# Nanobody design against a Brachybacterium DUF2314 protein

The target is a DUF2314 domain-containing protein from Brachybacterium.

Target sequence, possibly a single domain: MRRREKRIPRWKRAEALHLVDVDERHREHPETFGILPLEQRRGAAVGDAVKLIWEEPLSDRGERLWVQVTAKEADRLTGYIDNDPVDLAGLLSADQVVEFGPEHIAQIWEG

Starting nanobody, numbered sequentially along the chain: QVQLQESGGGLVQPGGSLRLSCAASGTLVSRNGMGWYRQAPGKERELVASISLFRDIKYAESVEGRFTISRDNVKNTLYLQMNSLKPEDTAMYYCRDKVTDSWGQGTQVTVSS

Folding the sequences together gives this model.
């Protein structure tokens, strides 16, 4: 009989939730995780949609979500999550404001 | 500068319908998350309906099934079709561009017998 996985409290999962650093992930997995050049990621501007990756290691879940950029100061960007998450429902939600940098940008929507 | 102009509000009996329009300039409704919000006297402004960049739509529970948000990208206009109106829908209705956090001046909807 398989052991049931113990439930992890929501507050503990929320504490473990984080944005993936795509430069770090590429260094760890250079053959399987591609990244955009840094200059392209630094070119993201207010009004662009960028894809960010969240991971929650305690439950081994992750999700890629689109974020519309609403503000930028140097390499600090602010945006909101465009769509309700599926795998990370309850931990993240649409319209949630997030702060991030070019190191978190996995993809830029070309329109 | 982004400008949003709401129209289509008015006085209507319970069970009636109205269509609100939000004409946008200085922004494209097709490229930004957009929403309708409302504020009744003495209450905080609340979300009524929003449409995301990728056309995902969200409604407040109190209006779901009765209201429909849509946009016309050619006219650069956001719409709110309001059917089966109730007195509790009485409020000032505002259009919002979620990227620039720009708001229109609002249009009054009054549902009264």
């Amino acid at each position: 009989m398989r052991r049931r996985e113990k439930r992890i409290p929501r507050w503990k999962r929320a504490e473990a939730l984080h944005l993936v650093d795509v430069d770090e992930r590429h260094r760890e997995h250079p053959e399987t995780f591609g990244i955009l050049p840094l200059e392209q990621r630094r070119g993201a501007a207010v009004g662009d949609a960028v894809k960010l990756i969240w991971e929650e290691p305690l439950s081994d879940r992750g999700e890629r979500l689109w974020v519309q950029v609403t503000a930028k100061e140097a390499d600090r960007l602010t945006g909101y999550i465009d769509n309700d998450p599926v795998d990370l429902a309850g931990l993240l939600s649409a319209d949630q404001v997030v702060e991030f940098g070019p190191e978190h940008i996995a993809q830029i929507w070309e329109g | 500068q982004v400008q949003l102009q709401e129209s289509g509000g008015g006085l209507v009996q319970p069970g009636g319908s109205l269509r609100l329009s939000c004409a946008a300039s200085g922004t494209l409704v097709s490229r930004n998350g957009m929403g309708w919000y409302r504020q009744a006297p003495g209450k905080e402004r609340e979300l009524v309906a929003s449409i995301s960049l990728f056309r995902d739509i969200k409604y407040a529970e109190s209006v779901e099934g009765r209201f429909t948000i849509s946009r016309d990208n050619v006219k650069n206009t956001l719409y709110l079709q309001m059917n089966s109106l109730k007195p509790e829908d009485t409020a000032m209705y505002y259009c919002r561009d979620k990227v620039t956090d720009s708001w229109g001046q609002g249009t009054q909807v009054t549902v009264s017998s």

All structures and effects on binding were predicted from computer models of the interface, and none was measured.

## CDR3 and the target's Gln68

Trial 1 put histidine in place of the binder's Val99, which rested against the target's Gln68. Predicted affinity was far lower than for the starting design, the first reference. The model could not place the variant reliably, perhaps because a larger, polar ring suited the site poorly.

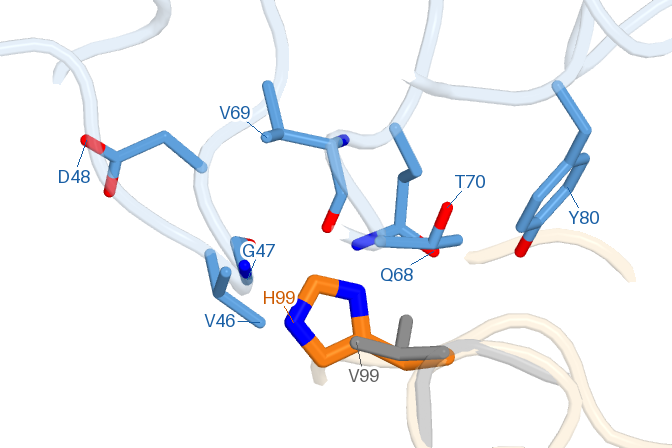
Histidine at binder position 99 near target Gln68 and Tyr80, overlaid on the reference pose, with the old side chain gray, the new one orange and target residues blue. Here and below, any dashes link polar atoms that lie close in one sampled model; some don't hold up in repeat predictions, and the text doesn't count them.

Trial 2 tried glycine in place of Val99, removing the side chain that met the target's Gln68. The variant was much less likely to bind, by the model. No dependable pose emerged. Glycine may have both left a gap and loosened the loop.

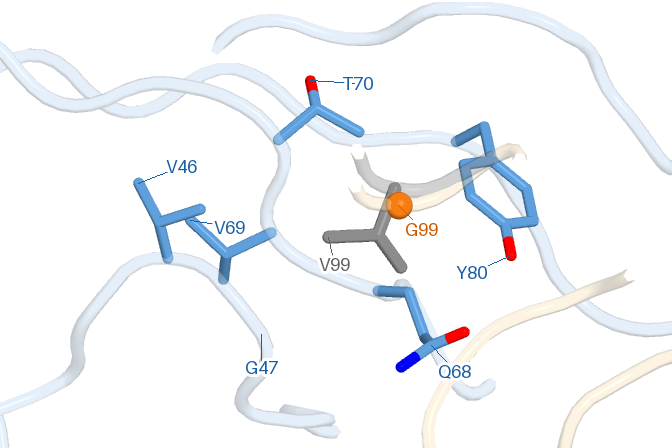
Glycine at position 99 near target Gln68 and Thr70, overlaid on the reference pose.

Trial 3 offered the target's Gln68 phenylalanine in place of Val99. This was predicted to be highly damaging, and the binding mode was again uncertain. Hydrophobicity alone seemed insufficient, with valine's compact shape probably mattering too.

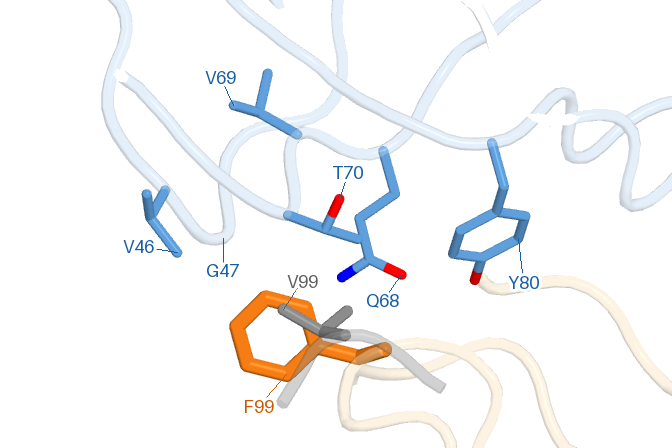
Phenylalanine at position 99 near target Gln68, Thr70 and Tyr80.

## CDR2 and its flanking loops

Trial 4 combined valine in place of Leu53 with leucine in place of Phe54. Both old side chains touched the target's Trp109; Leu53 also made a backbone hydrogen bond to its Asp82, and Phe54 met its Trp66. The variant was a far better predicted binder and became the reference. Val53 now lay against the target's Ala49, Gln68 and Asp82, without the hydrogen bond, while Leu54 kept both tryptophan contacts. The binder's Gly33 lost a backbone bond to target Tyr80. Smaller side chains may have let the loop seat more closely, though neither mutation was tested alone.

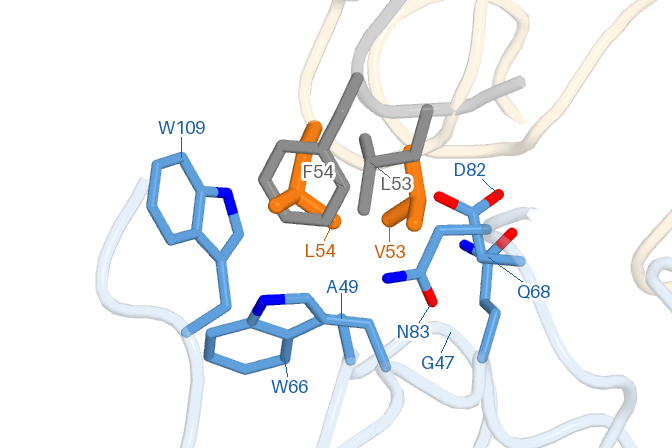
Valine at position 53 and leucine at 54 among target Ala49, Trp66, Gln68, Asp82 and Trp109.

Trial 5 introduced serine in place of Gly33, whose backbone bonded to the target's Gln68, and arginine in place of Lys98, which lay against target Tyr80 and formed a salt bridge with Asp95. Predicted affinity fell sharply. With no reliable pose to inspect, crowding from either enlarged side chain was only a possibility.

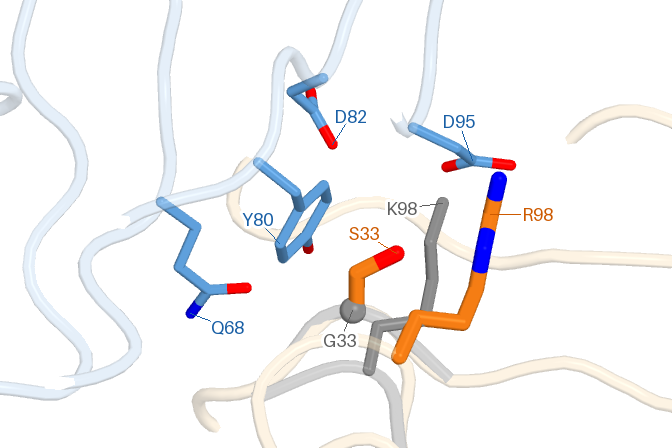
Serine at position 33 and arginine at 98 near target Gln68, Tyr80 and Asp95, overlaid on the reference pose.

Trial 6 used phenylalanine in place of Leu54, which touched the target's Trp66 and Trp109, and proline in place of Ile57, which had no lasting target contact. The pair was predicted to be beneficial and was carried forward. Phe54 met both tryptophans plus target Ala49 and Asp82, and its backbone bonded to Asp82. Val53 traded its packing contacts for a backbone bond to Asp82, Gly33 regained its bond to target Tyr80, and the binder's Arg31 reached Trp109. Pro57 still made no steady contact. The ring may have filled the aromatic patch better, or proline may have stiffened the loop.

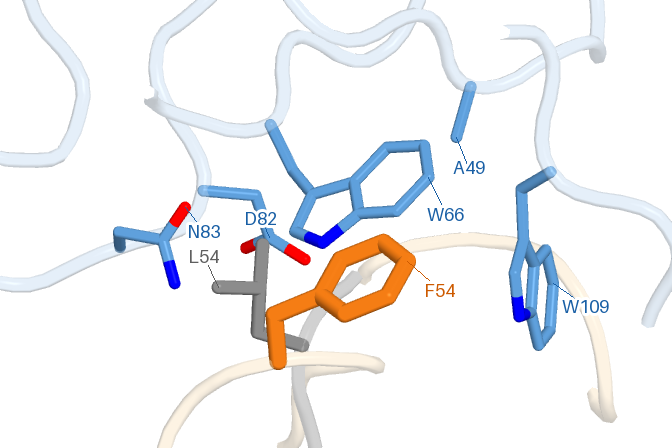
Phenylalanine at position 54 beside target Ala49, Trp66, Asp82 and Trp109, with the previous binder overlaid on the new pose.

Trial 7 paired glutamate in place of Arg55 with threonine in place of Val99. Arg55 had lain along the target's Asp82, Asn83, Asp84 and Ala94, forming salt bridges with Asp84 and Asp95, while Val99 touched its Gln68. The result was a much poorer predicted binder, with no settled binding mode. Repulsion between glutamate and the aspartates was a plausible cause, but threonine's polarity could have contributed.

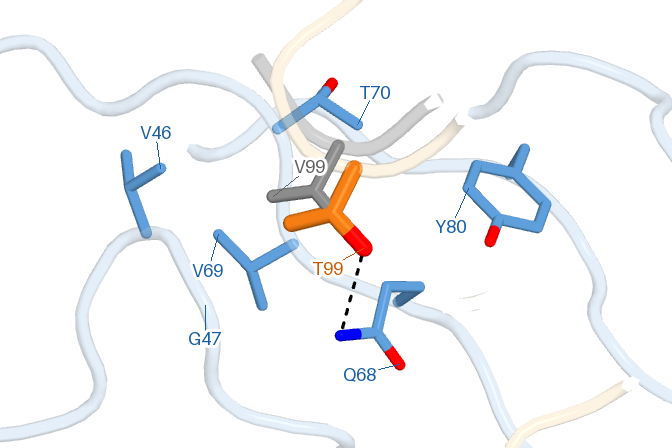
Threonine at position 99 near target Gln68, Thr70 and Tyr80.

Trial 8 placed asparagine in place of Ser52 and methionine in place of Val53. Both old residues hydrogen-bonded to the target's Asp82, Val53 through its backbone, and Val53 also touched target Trp109. The mutations were predicted to be strongly deleterious. Asn52 bonded to the backbone of Asp82, and Met53 kept valine's contacts while adding packing against target Ala49 and Asp82. However, the binder's Phe54 lost Ala49 and its backbone bond to Asp82, and Arg31 left Trp109 and bonded to target Gly47. The larger residues may have displaced their neighbours.

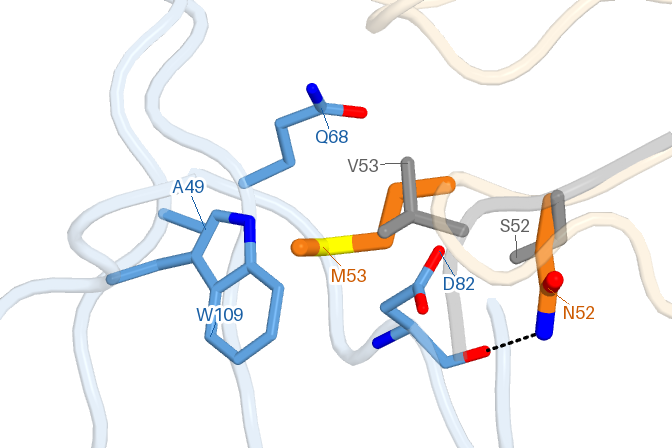
Asparagine at position 52 and methionine at 53 near target Ala49, Asp82 and Trp109.

## Around the target's Tyr80 and Asp82

Trial 9 tested aspartate in place of Gly33, whose backbone bonded to the target's Gln68 and Tyr80. By the model, binding became far less likely. Asp33 touched and hydrogen-bonded to Tyr80 but sat close to the like charge of target Asp82. Although the binder's Arg55 gained a salt bridge to Asp82, Ser52 and Val53 lost their bonds to it, and Arg31 and position 33 lost theirs to Gln68. Added bulk and repulsion probably disrupted this network together.

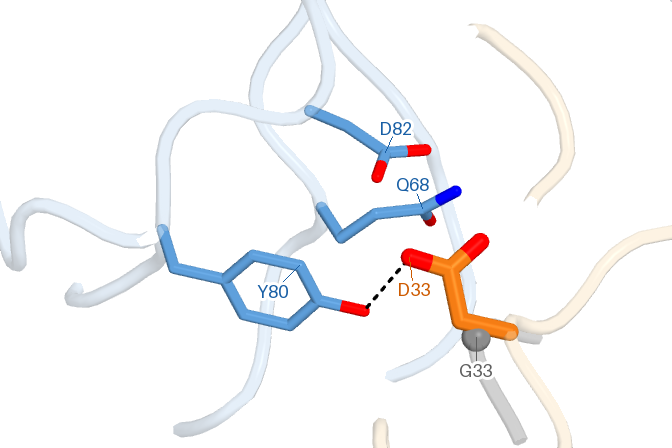
Aspartate at position 33 beside target Gln68, Tyr80 and Asp82.

Trial 10 put histidine in place of Ser52, a hydrogen-bond partner of the target's Asp82. Predicted affinity was higher, and this variant became the reference. His52 only grazed Asp82, and the binder's Arg55 lost its salt bridge to target Asp84, so the contacts did not explain the gain.

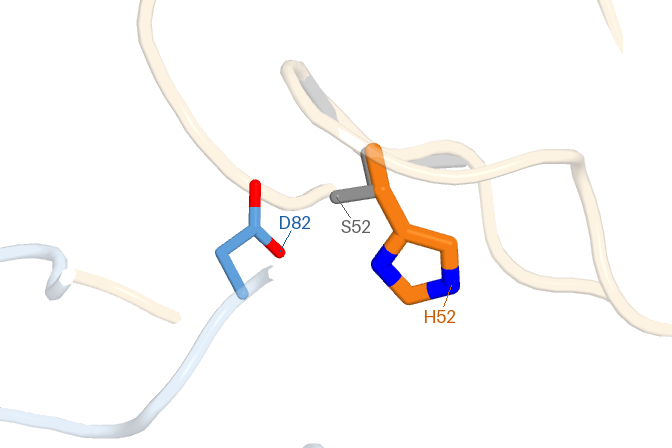
Histidine at position 52 next to target Asp82.

Trial 11 tried arginine in place of Gly33, the backbone partner of the target's Gln68 and Tyr80. This was predicted to be severely damaging, and the model found no trustworthy pose. Since both charges had now fared badly here, lack of room seemed the likelier common cause.

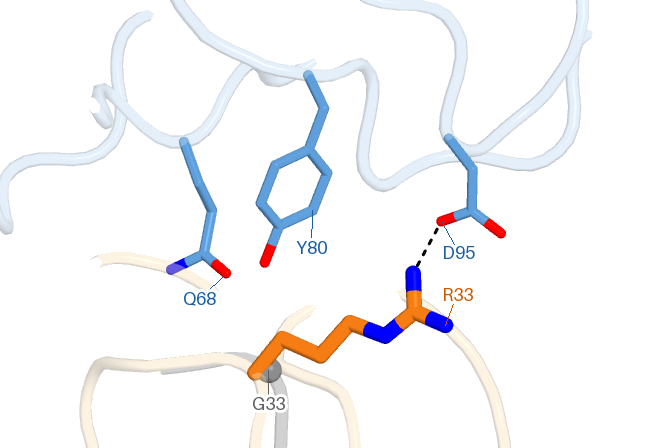
Arginine at position 33 near target Gln68, Tyr80 and Asp95.

Trial 12 made conservative mutations in CDR3: arginine in place of Lys98, which engaged the target's Tyr80 and Asp95, and isoleucine in place of Val99, which touched its Gln68. The variant was a poorer predicted binder. Both residues kept their partners, and Arg98 added packing and a hydrogen bond to the backbone of Asp95. Yet the binder's Gly33 lost its backbone bonds to Gln68 and Tyr80, suggesting that a bulkier CDR3 nudged CDR1 away.

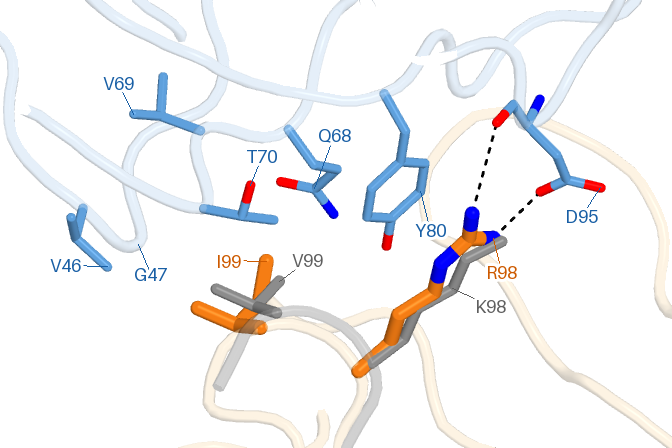
Arginine at position 98 and isoleucine at 99 near target Gln68, Tyr80 and Asp95.

## The aromatic and acidic patches and the surface between them

Trial 13 combined leucine in place of Phe54 with valine in place of Arg55. Phe54 had touched the target's Ala49, Trp66, Asp82 and Trp109, with backbone bonds to Asp82 and Asn83. Arg55 had spanned Asp82 to Asp84 and Ala94, with salt bridges to Asp82 and Asp95. Predicted affinity was much lower. Leu54 retained only the tryptophans, Val55 only Asn83, and Val53 lost its backbone bond. New contacts from binder His52 to Asp82 and Lys58 to Asp84 did not compensate. Leucine had been accommodated in trial 4, so losing arginine was the stronger suspect.

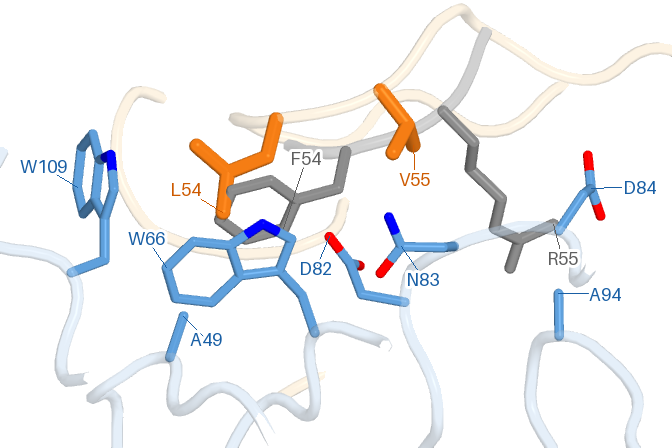
Leucine at position 54 and valine at 55 near target Trp66, Asp82, Asn83, Asp95 excluded, and Trp109.

Trial 14 used tyrosine in place of Arg55, the salt-bridge partner of the target's Asp82 and Asp95. The mutation was predicted to be highly deleterious. Tyr55 covered the same residues and hydrogen-bonded to Asp95, and the binder's Lys58 paired with target Asp84, but Gly33 lost its bond to Gln68. Coverage apparently could not replace arginine's charged interactions.

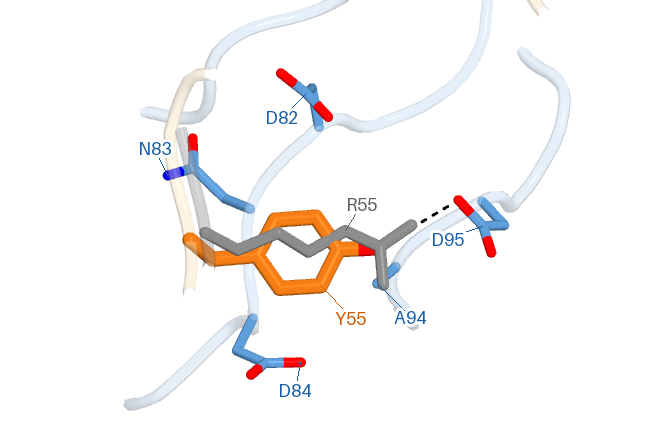
Tyrosine at position 55 among target Asp82, Asp84, Ala94 and Asp95.

Trial 15 brought in serine in place of Gly33, which bonded to the target's Gln68 and Tyr80, and glutamate in place of Phe54, which sat against its Trp66, Trp109 and Asp82. The variant was far less likely to bind, by the model, and its pose was unresolved. A carboxylate would probably suit neither the tryptophans nor Asp82, though serine may have shared the blame.

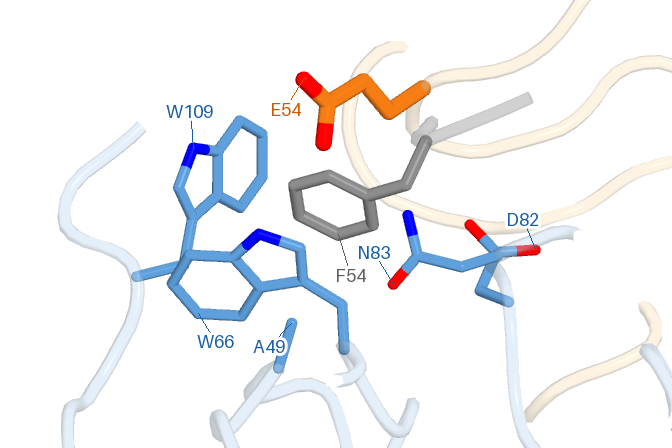
Glutamate at position 54 near target Trp66, Asp82 and Trp109, overlaid on the reference pose.

Trial 16 set tryptophan in place of Arg31 and lysine in place of Arg55. Arg31 had a salt bridge to the target's Asp48, a backbone bond to Gln68 and contact with Trp109; Arg55 bridged its Asp82 and Asp95. This made a far poorer predicted binder. Trp31 kept Gln68 and Trp109 but lost Asp48, while Lys55 paired with target Asp84 and touched Ala94, abandoning Asp82 and Asp95. Either set of lost salt bridges could have been responsible.

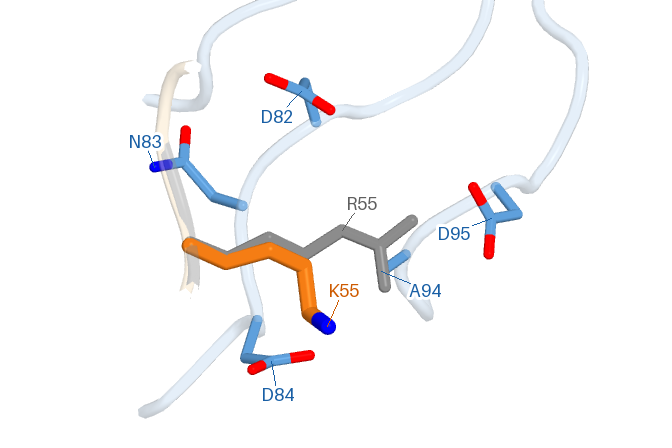
Lysine at position 55 near target Asp82, Asp84, Ala94 and Asp95.

Trial 17 joined tyrosine in place of Val53, which met the target's Asp82 and Trp109, with serine in place of Val99, which met its Gln68. Predicted affinity dropped steeply, and no convincing pose remained. Tyrosine may have been too large, or serine too small and polar.

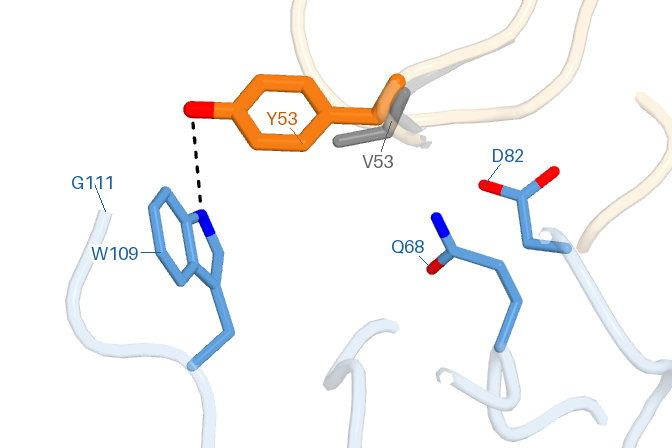
Tyrosine at position 53 near target Gln68, Asp82 and Trp109.

Trial 18 isolated serine in place of Gly33, whose backbone bonded to the target's Gln68 and Tyr80. It was predicted to be deleterious, though less so than aspartate or arginine. Ser33 hydrogen-bonded to target Tyr80 and Asp82, and both it and the binder's Val99 touched Tyr80, but its backbone bond to Gln68 was gone. Even a small side chain seemed to prevent glycine's close approach.

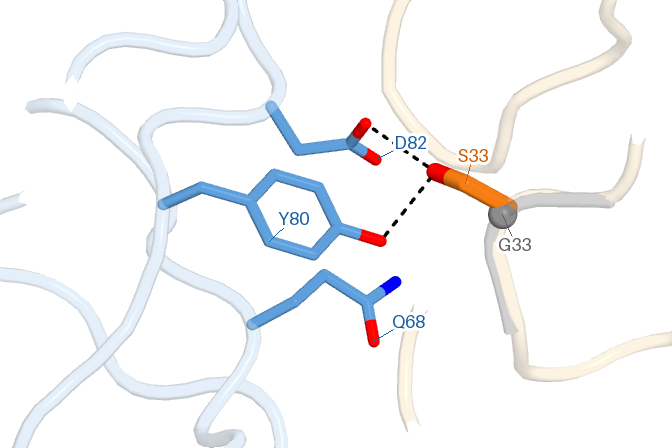
Serine at position 33 beside target Gln68, Tyr80 and Asp82.

## The interface as a whole

The best design came from trial 10 and differed from the start by His52, Val53 and Pro57. It was a far better predicted binder than the starting nanobody, with a confidently modelled interface.

Final sequence: QVQLQESGGGLVQPGGSLRLSCAASGTLVSRNGMGWYRQAPGKERELVASIHVFRDPKYAESVEGRFTISRDNVKNTLYLQMNSLKPEDTAMYYCRDKVTDSWGQGTQVTVSS

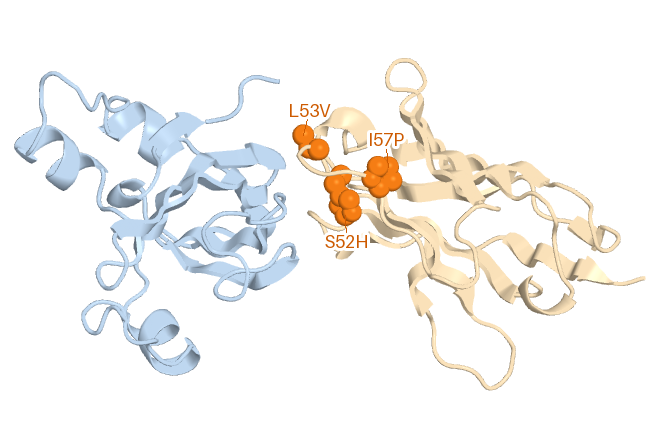
The final complex, with the target pale blue, the binder pale orange and side chains that differ from the start as orange spheres.

The predictions favored glycine at binder position 33, for backbone bonds to the target's Gln68 and Tyr80, and a compact valine at 99 against Gln68. In CDR2 they favored a small hydrophobic residue at 53 and a hydrophobic one, phenylalanine in the best design, at 54. These met the target's Trp109 and, for 54, Trp66, while their backbones bonded to Asp82. His52 helped without an evident contact, and Pro57 was never tested alone.

The target's aspartates were best matched by positive side chains: Arg55 for Asp82 and Asp95, Lys98 for Asp95, and Arg31 for Asp48, although only position 55 was tested singly. The predictions argued against any side chain at 33, rings or glycine at 99, acidic residues near Asp82 and, less certainly, extra bulk at 53. Added contacts were generally a poor trade when they cost existing backbone hydrogen bonds.